# Mutating a minibinder against an SRPBCC family protein

The starting design is a 63-residue minibinder whose three β-strands lie against the loops of an SRPBCC family protein from Paradevosia shaoguanensis. Every structure and every effect on binding here is computed, not measured.

Target: MSEKPDFVVETYIRTTPKALWDALVNPDKTELYYYGGRVTSDFKVGSRYWFPDDKGGVMLDGEIVEIVPEKRLVTTFLAAWAPDKPATRVAYDIAPMGDVCKLTITHYEYEKAAPGVVGGWQLILAGLKTYLETGKPLNVPMPA

Starting design: SAEEMLAWIRRLHREGRLMIVGPTVKEEDGREIAYALLMYQKNGRQRAVPVRVTLEDFLAALQ

Structure prediction before any mutation:
């Protein structure tokens, strides 16, 4: 067992597994809730999985570890703002519950990854839920 | 350019429009290098860009 804690967050979204999956793997959707990042991957085990930043570089890098469409995605996670840190793993699990999906994100050993990942996941999930339920992106004011 | 990036950081910071994650500091070639994720809004949407600058320049931009 890892000596470092995992970060686990669950959210419930009124959506279908197909729509939720599309929002996770479709760059036209990720750009709406993932800091403007258009997810880029071949979505096969071993392929690169990465998000560009707003200035033409790489914000997050990694590779696909496991993929089961509409059910589960596991990737590695390398943050550009902590380049000396080891890769960590992130799992996305979709569980249908009638007209709702439960999405669980598990970021294994998240403290090894980079500063700010907990707040980052919370904002990403709020944006994803808002988009899927309303069709509109979430706008969060910057703190004063 | 690096000069343009630092001027942009300075402007957004002074305007209260920049949130900073990090920095992570790493020694490279005898210098302290800051790695940070800069968060801001563009057209009402949250954006993020990682930066790599000397720690000295980073701290000076936040004055």
């Amino acid at each position: 067992m890892s000596e470092k804690p995992d970060f686990v967050v669950e959210t419930y979204i009124r959506t279908t597994p197909k729509a939720l999956w599309d929002a996770l793997v479709n760059p036209d959707k990720t750009e709406l809730y993932y800091y403007g990042g258009r997810v880029t991957s071949d979505f096969k085990v071993g392929s690169r999985y990465w998000f560009p930043d707003d200035k033409g570089g790489v914000m997050l890098d990694g590779e696909i570890v496991e993929i089961v469409p509409e059910k589960r995605l596991v990737t590695t996670f390398l943050a550009a703002w902590a380049p000396d840190k080891p890769a960590t793993r992130v799992a996305y699990d979709i569980a249908p519950m009638g007209d709702v999906c439960k999405l669980t994100i598990t970021h294994y050993e998240y403290e090894k990854a980079a500063p700010g990942v907990v707040g980052g996941w919370q904002l990403i999930l709020a944006g994803l839920k808002t988009y899927l339920e309303t069709g509109k992106p979430l706008n969060v004011p910057m703190p004063a | 350019s690096a000069e343009e990036m630092l001027a942009w950081i300075r402007r957004l910071h002074r305007e209260g429009r920049l949130m900073i994650v990090g920095p992570t500091v790493k020694e490279e070639d005898g210098r302290e290098i800051a790695y940070a994720l800069l968060m801001y809004q563009k057209n009402g949407r949250q954006r993020a860009v990682p930066v790599r600058v000397t720690l000295e320049d980073f701290l000076a931009a936040l004055q």

On binder strand 1, Thr24 hydrogen-bonds to the backbone of target Trp81. On strand 2, Tyr35 and Leu37 rest against that tryptophan. Strand 3 runs past target residues 53–55, where binder Arg47 forms a salt bridge with Asp54. Both chains have a Tyr35. Mutations always refer to the binder, and each round builds on the current lead, initially this design.

## Y35F + A48L

Predicted affinity decreases with Y35F + A48L. Binder Tyr35 had packed on target Trp81 and Pro83, while Ala48 on strand 3 met target Tyr35 and the Asp54 backbone. The mutant has no reliable pose, so contacts cannot explain the loss.

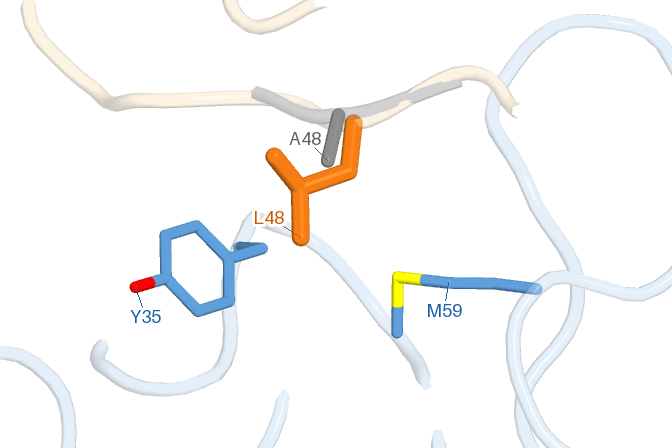
A48L near target Tyr35 and Met59, with the old side chain gray, the new one orange and target residues blue. In every panel, a dashed line is a polar contact in that particular model; the text goes by what most predictions agree on, which may be fewer bonds.

## R45I + P50A

R45I + P50A comes out ahead in the prediction and becomes the current lead. On strand 3, Ile45 keeps arginine's contact with target Pro137 and adds Leu32, a suitably nonpolar pairing. Ala50 gives up proline's packing on target Asp53, Met59 and Ala80, but its backbone hydrogen-bonds to Asp53, plausibly through the NH that proline lacks. Either mutation could be responsible.

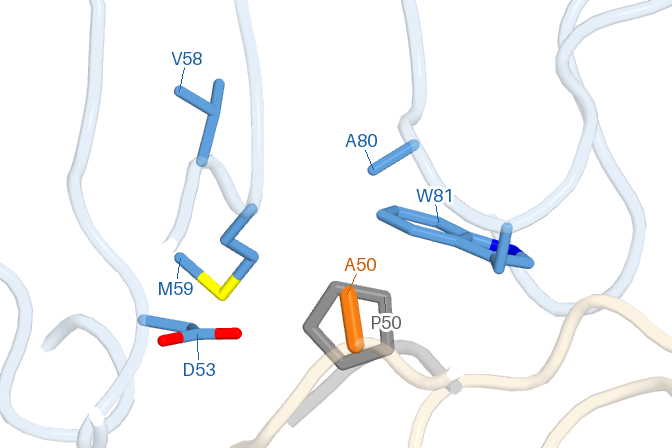
P50A with target Asp53, Met59 and Ala80.

## A48I + V49T

A48I + V49T is predicted to bind far worse. Ala48 had made backbone hydrogen bonds with target Tyr35 and Asp54, and Val49 had packed on Asp54 and Lys55. Added bulk and polarity may disturb this stretch, but no dependable pose emerges to show how.

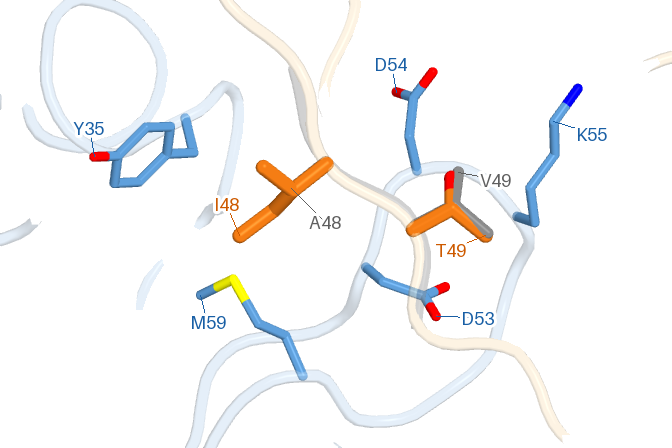
A48I and V49T beside target Tyr35, Asp54 and Lys55.

## Y35R + Q46T

Y35R + Q46T leaves predicted affinity about level, and the lead stands. Binder Arg35 packs on target Trp81 and Pro83 as tyrosine did. On strand 3, Thr46 retains glutamine's contact with target Tyr35 and backbone bond to Gly36, consistent with the unchanged outcome.

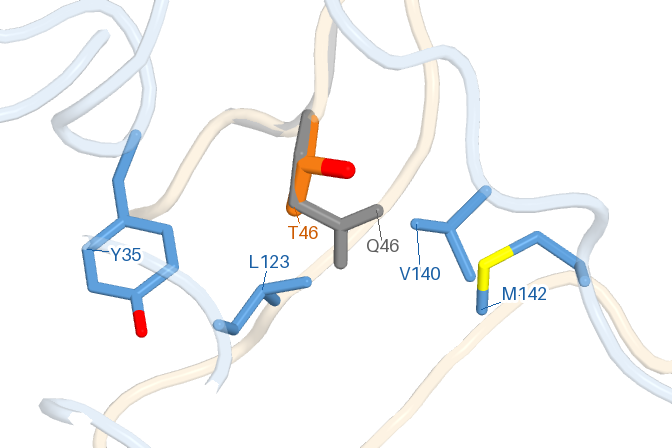
Q46T among target Tyr35, Leu123 and Val140.

## G22T + R47Q

G22T + R47Q is inferior by the score. Thr22 on strand 1 only grazes target Pro115, as glycine did. Neutral Gln47 loses arginine's packing and salt bridge with target Asp54, the likelier cost.

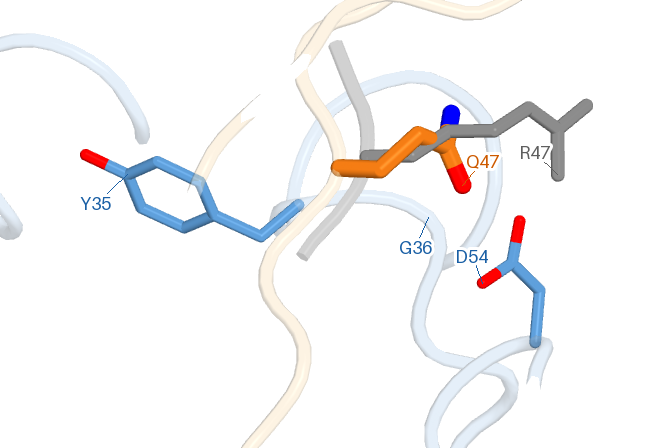
R47Q near target Tyr35, Gly36 and Asp54.

## G22E + L37R

The pair G22E + L37R is predicted to impair binding. Glu22 still just brushes target Pro115. Arg37 keeps target Trp81 but trades Met59 for Tyr35, and several binder contacts with target Asp54 disappear. A charge may sit poorly on this largely nonpolar patch.

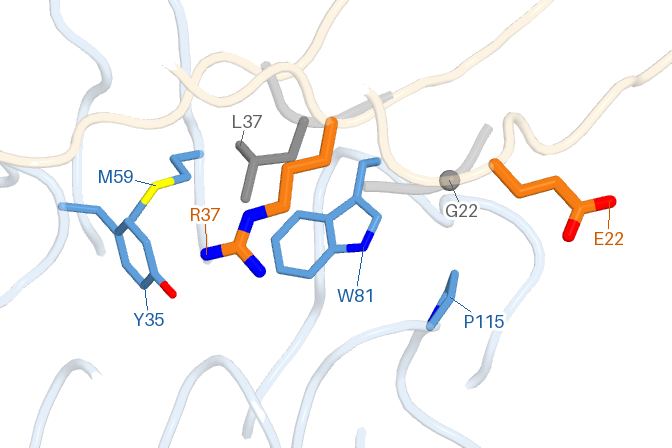
L37R and G22E with target Met59, Trp81 and Pro115.

## A48I + A50F

With A48I + A50F, the design falls behind in the prediction. Ile48 adds target Met59 and Phe50 reaches Ala80 and Trp81, but both positions lose their backbone hydrogen bonds. Binder Thr24 also loses its bond to target Trp81. The extra packing apparently does not compensate.

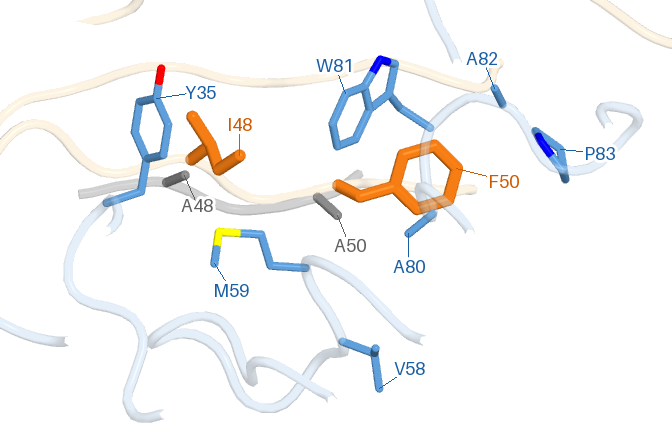
A48I and A50F among target Tyr35, Met59, Ala80 and Trp81.

## Q41L + Q46R

Q41L + Q46R ties with the current lead by the score and is not kept. On strand 2, Leu41 cannot make glutamine's hydrogen bond to target Asn139. Arg46 adds packing on target Leu123 and Met142 and bonds to the Val140 and Pro141 backbone. Loss and gain may cancel.

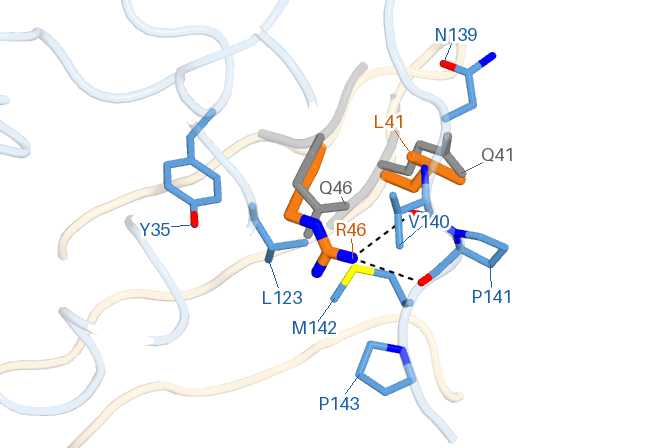
Q46R and Q41L along target Asn139 to Met142.

## G22N + Y35F

Predicted affinity decreases for G22N + Y35F. Asn22 gains a hydrogen bond to the backbone of target Pro115, but binder Phe35 holds only Pro83, losing Trp81. The bond from binder Thr24 to that tryptophan goes too, suggesting that its engagement matters more.

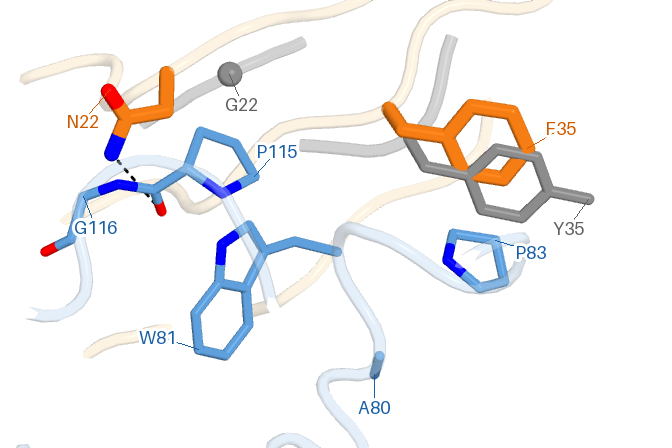
Y35F and G22N near target Trp81, Pro83 and Pro115.

## P23Q + Q41N

P23Q + Q41N is superior by the score and takes over as lead. Gln23 on strand 1 lightly touches target Trp81 and Pro115, where proline had no stable contact. The shorter Asn41 preserves the bond to target Asn139. The gain may be indirect: binder Lys26 now pairs with target Asp84, Leu37 reaches target Tyr35, and Met39 reaches target Leu123.

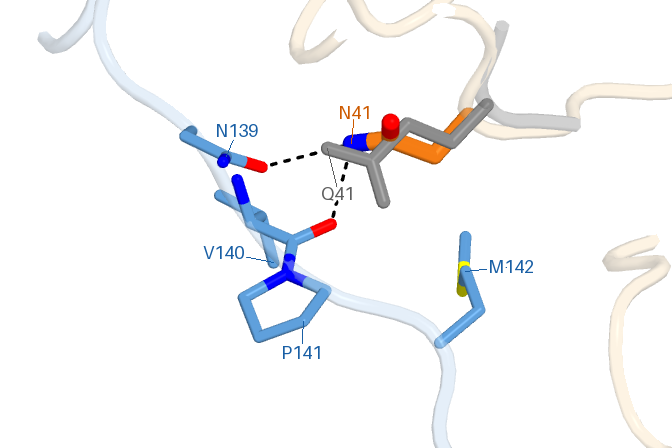
Q41N beside target Asn139, Val140 and Met142.

## Q23V + L37Y

Q23V + L37Y causes a large drop in predicted affinity. Gln23 was peripheral, whereas Leu37 fitted against target Tyr35, Met59 and Trp81. Tyrosine may be too large there, though without a credible pose this is conjecture.

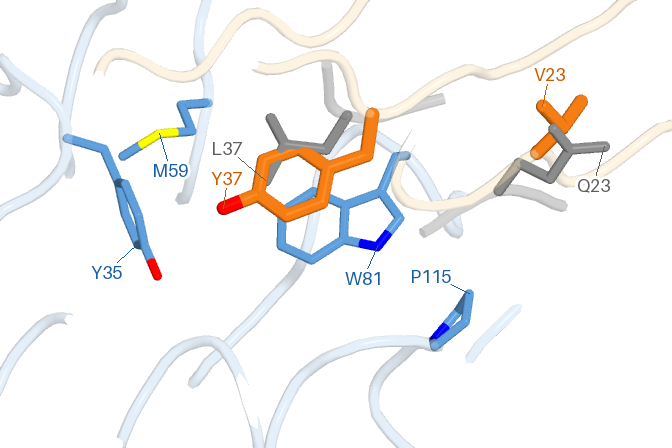
L37Y and Q23V with target Tyr35, Met59, Trp81 and Pro115.

## V21T + A48V

For V21T + A48V the prediction is essentially unchanged, so the lead stays. Like valine, Thr21 on strand 1 skims target Pro115 and Gly116. Val48 gains target Met59 and keeps the backbone bond to Asp54, but loses the one to target Tyr35. Modest growth here seems tolerable.

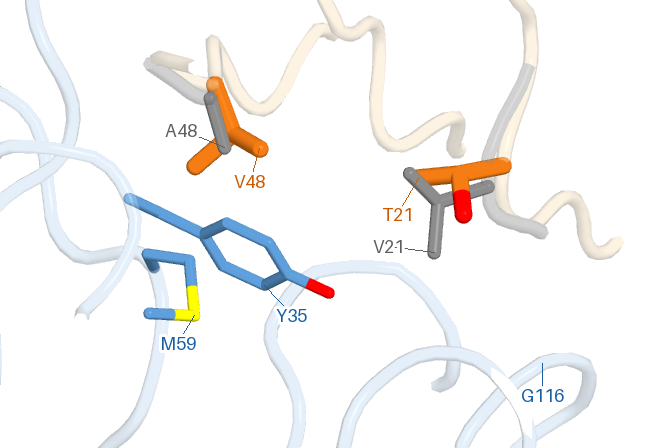
A48V and V21T near target Tyr35, Met59 and Gly116.

## M19F + A48Y

M19F + A48Y comes out far behind in the prediction. Phe19 on strand 1 adds target Pro143 to methionine's contact with Met142. Tyr48 loses the backbone bond to target Tyr35, while binder Met39 loses packing and Asn41 its hydrogen bond. Valine shed the same backbone bond harmlessly, so the ring's bulk is a likelier cause.

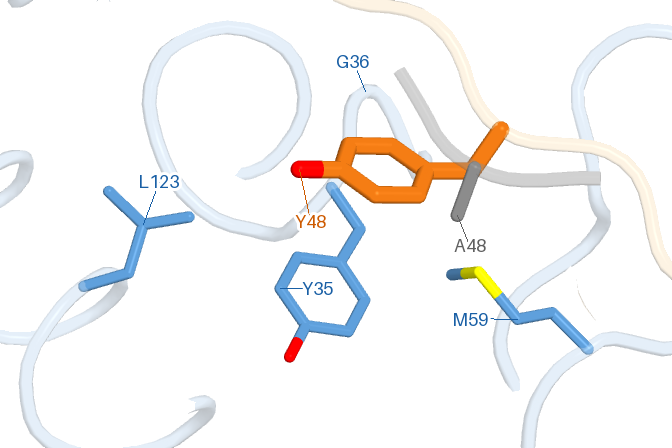
A48Y among target Tyr35, Gly36, Met59 and Leu123.

## K42R + R47E

K42R + R47E is predicted to impair binding severely. Arg42 on strand 2 turns lysine's slight contact with target Asp54 into a salt bridge. Glu47, however, replaces its own bridge with a negative charge beside that aspartate. Together with R47Q, this suggests position 47 needs a positive charge.

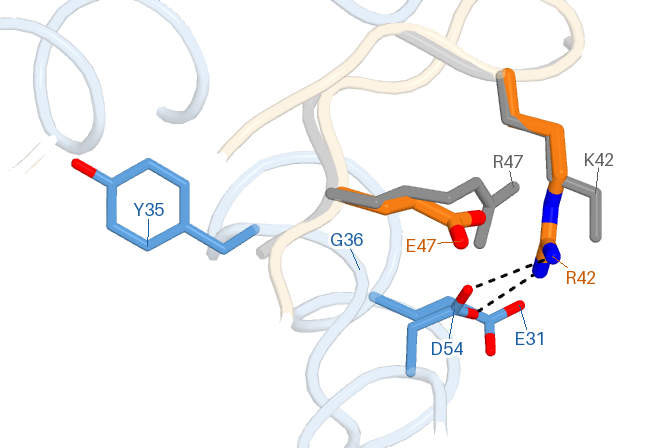
R47E and K42R near target Glu31 and Asp54.

## Q23E + I45R

The Q23E + I45R variant is predicted to bind worse. Glu23 remains marginal to target Trp81 and Pro115. The restored Arg45 only grazes target Leu32 and Pro137, where isoleucine packed. This supports a hydrophobic residue at 45, though the glutamate may contribute.

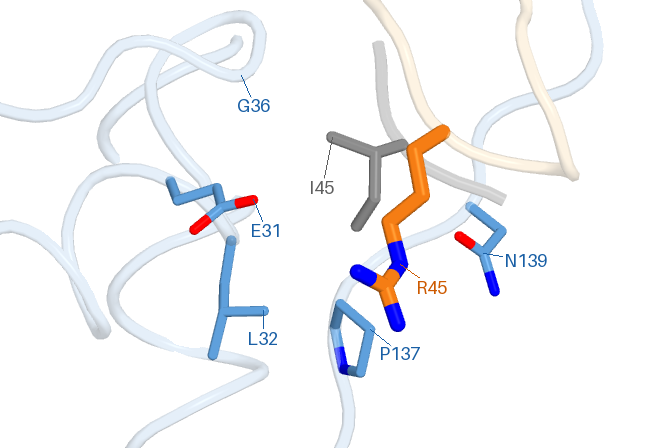
I45R with target Leu32, Pro137 and Asn139.

## K26A + V49R

K26A + V49R is inferior by the score. Ala26 on strand 1 gives up packing and a salt bridge with target Asp84. Arg49 contacts target Lys55 as valine did, but brings a like charge, and Met5 and Trp8 of the binder's first helix lose that lysine. Both mutations could hurt.

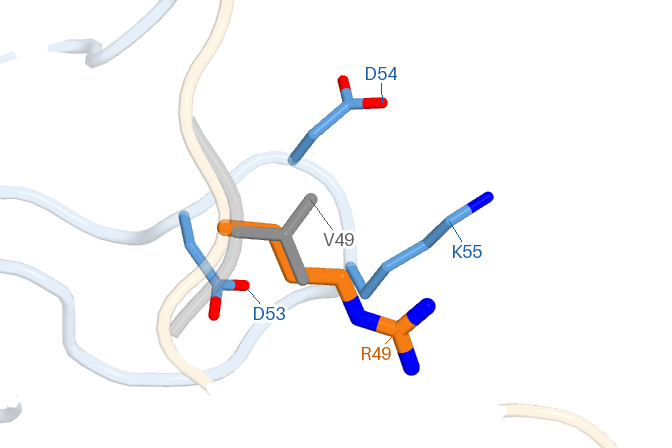
V49R beside target Asp53, Asp54 and Lys55.

## G44Q + Q46N

Predicted affinity increases with G44Q + Q46N, which becomes the current lead. Gln44, in a binder loop, stays as peripheral as glycine. Asn46 keeps glutamine's bonds to target Gly36 and Val140, adding packing and a backbone hydrogen bond with Asn139. Binder Met39 and Asn41 now engage target Met142. The shorter amide may let this target loop settle closer, although the mutations are not separated.

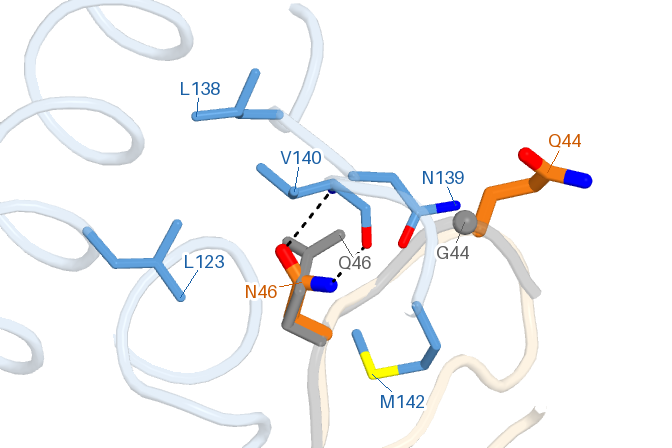
Q46N and G44Q along target Leu138, Asn139, Val140 and Met142.

## M39F + V49S

M39F + V49S is predicted to bind worse. Phe39 on strand 2 matches methionine's contacts with target Tyr35, Leu123 and Met142. Ser49 keeps target Lys55 and adds Asp53 and a hydrogen bond to Asp54. Neither explains the decline directly, but binder Leu37, Tyr40 and Asn41 each lose a contact.

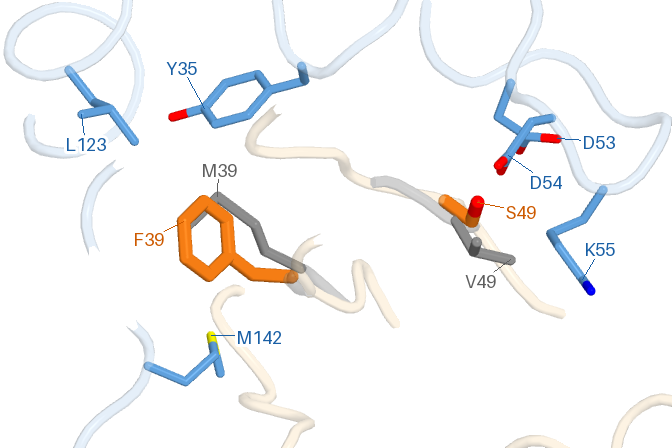
M39F and V49S with target Tyr35, Asp54, Lys55, Leu123 and Met142.

## The resulting design

The best design carries P23Q + Q41N + G44Q + R45I + Q46N + P50A. It is far superior to the start by the score, with a confidently predicted interface.

Final design: SAEEMLAWIRRLHREGRLMIVGQTVKEEDGREIAYALLMYNKNQINRAVAVRVTLEDFLAALQ

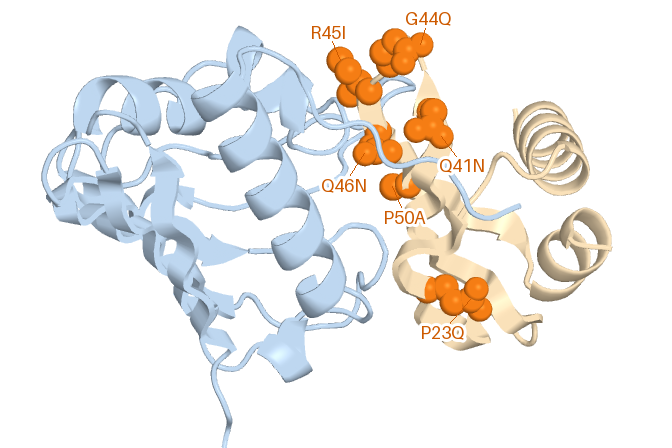
The final complex, with the target pale blue, the binder pale orange and mutated side chains as orange spheres.

## What this target wants

The predictions favor a binder strand 3 that hydrogen-bonds through its backbone to target Tyr35, Gly36, Asp53 and Asp54. That goes with small residues at binder 48 and 50: alanine at both, with valine tolerated at 48. They also favor Arg47 against target Asp54 and Glu31, Val49 against Lys55, and hydrophobic Ile45 against Leu32 and Pro137.

Elsewhere, the favored design uses short amides at 41 and 46 to bond with the target's 139–142 loop. Binder Leu37 and Met39 cover the nonpolar surface around target Tyr35, while binder Thr24 and Tyr35 hold Trp81 and Lys26 faces Asp84.

The predictions disfavor removing or reversing the charge at 47, residues larger than valine at 48, and arginine or tyrosine at 37. Every variant that replaces Gly22 or Val49, or puts phenylalanine at 35, also falls behind. Because all mutations come in pairs, each single-position preference remains an inference.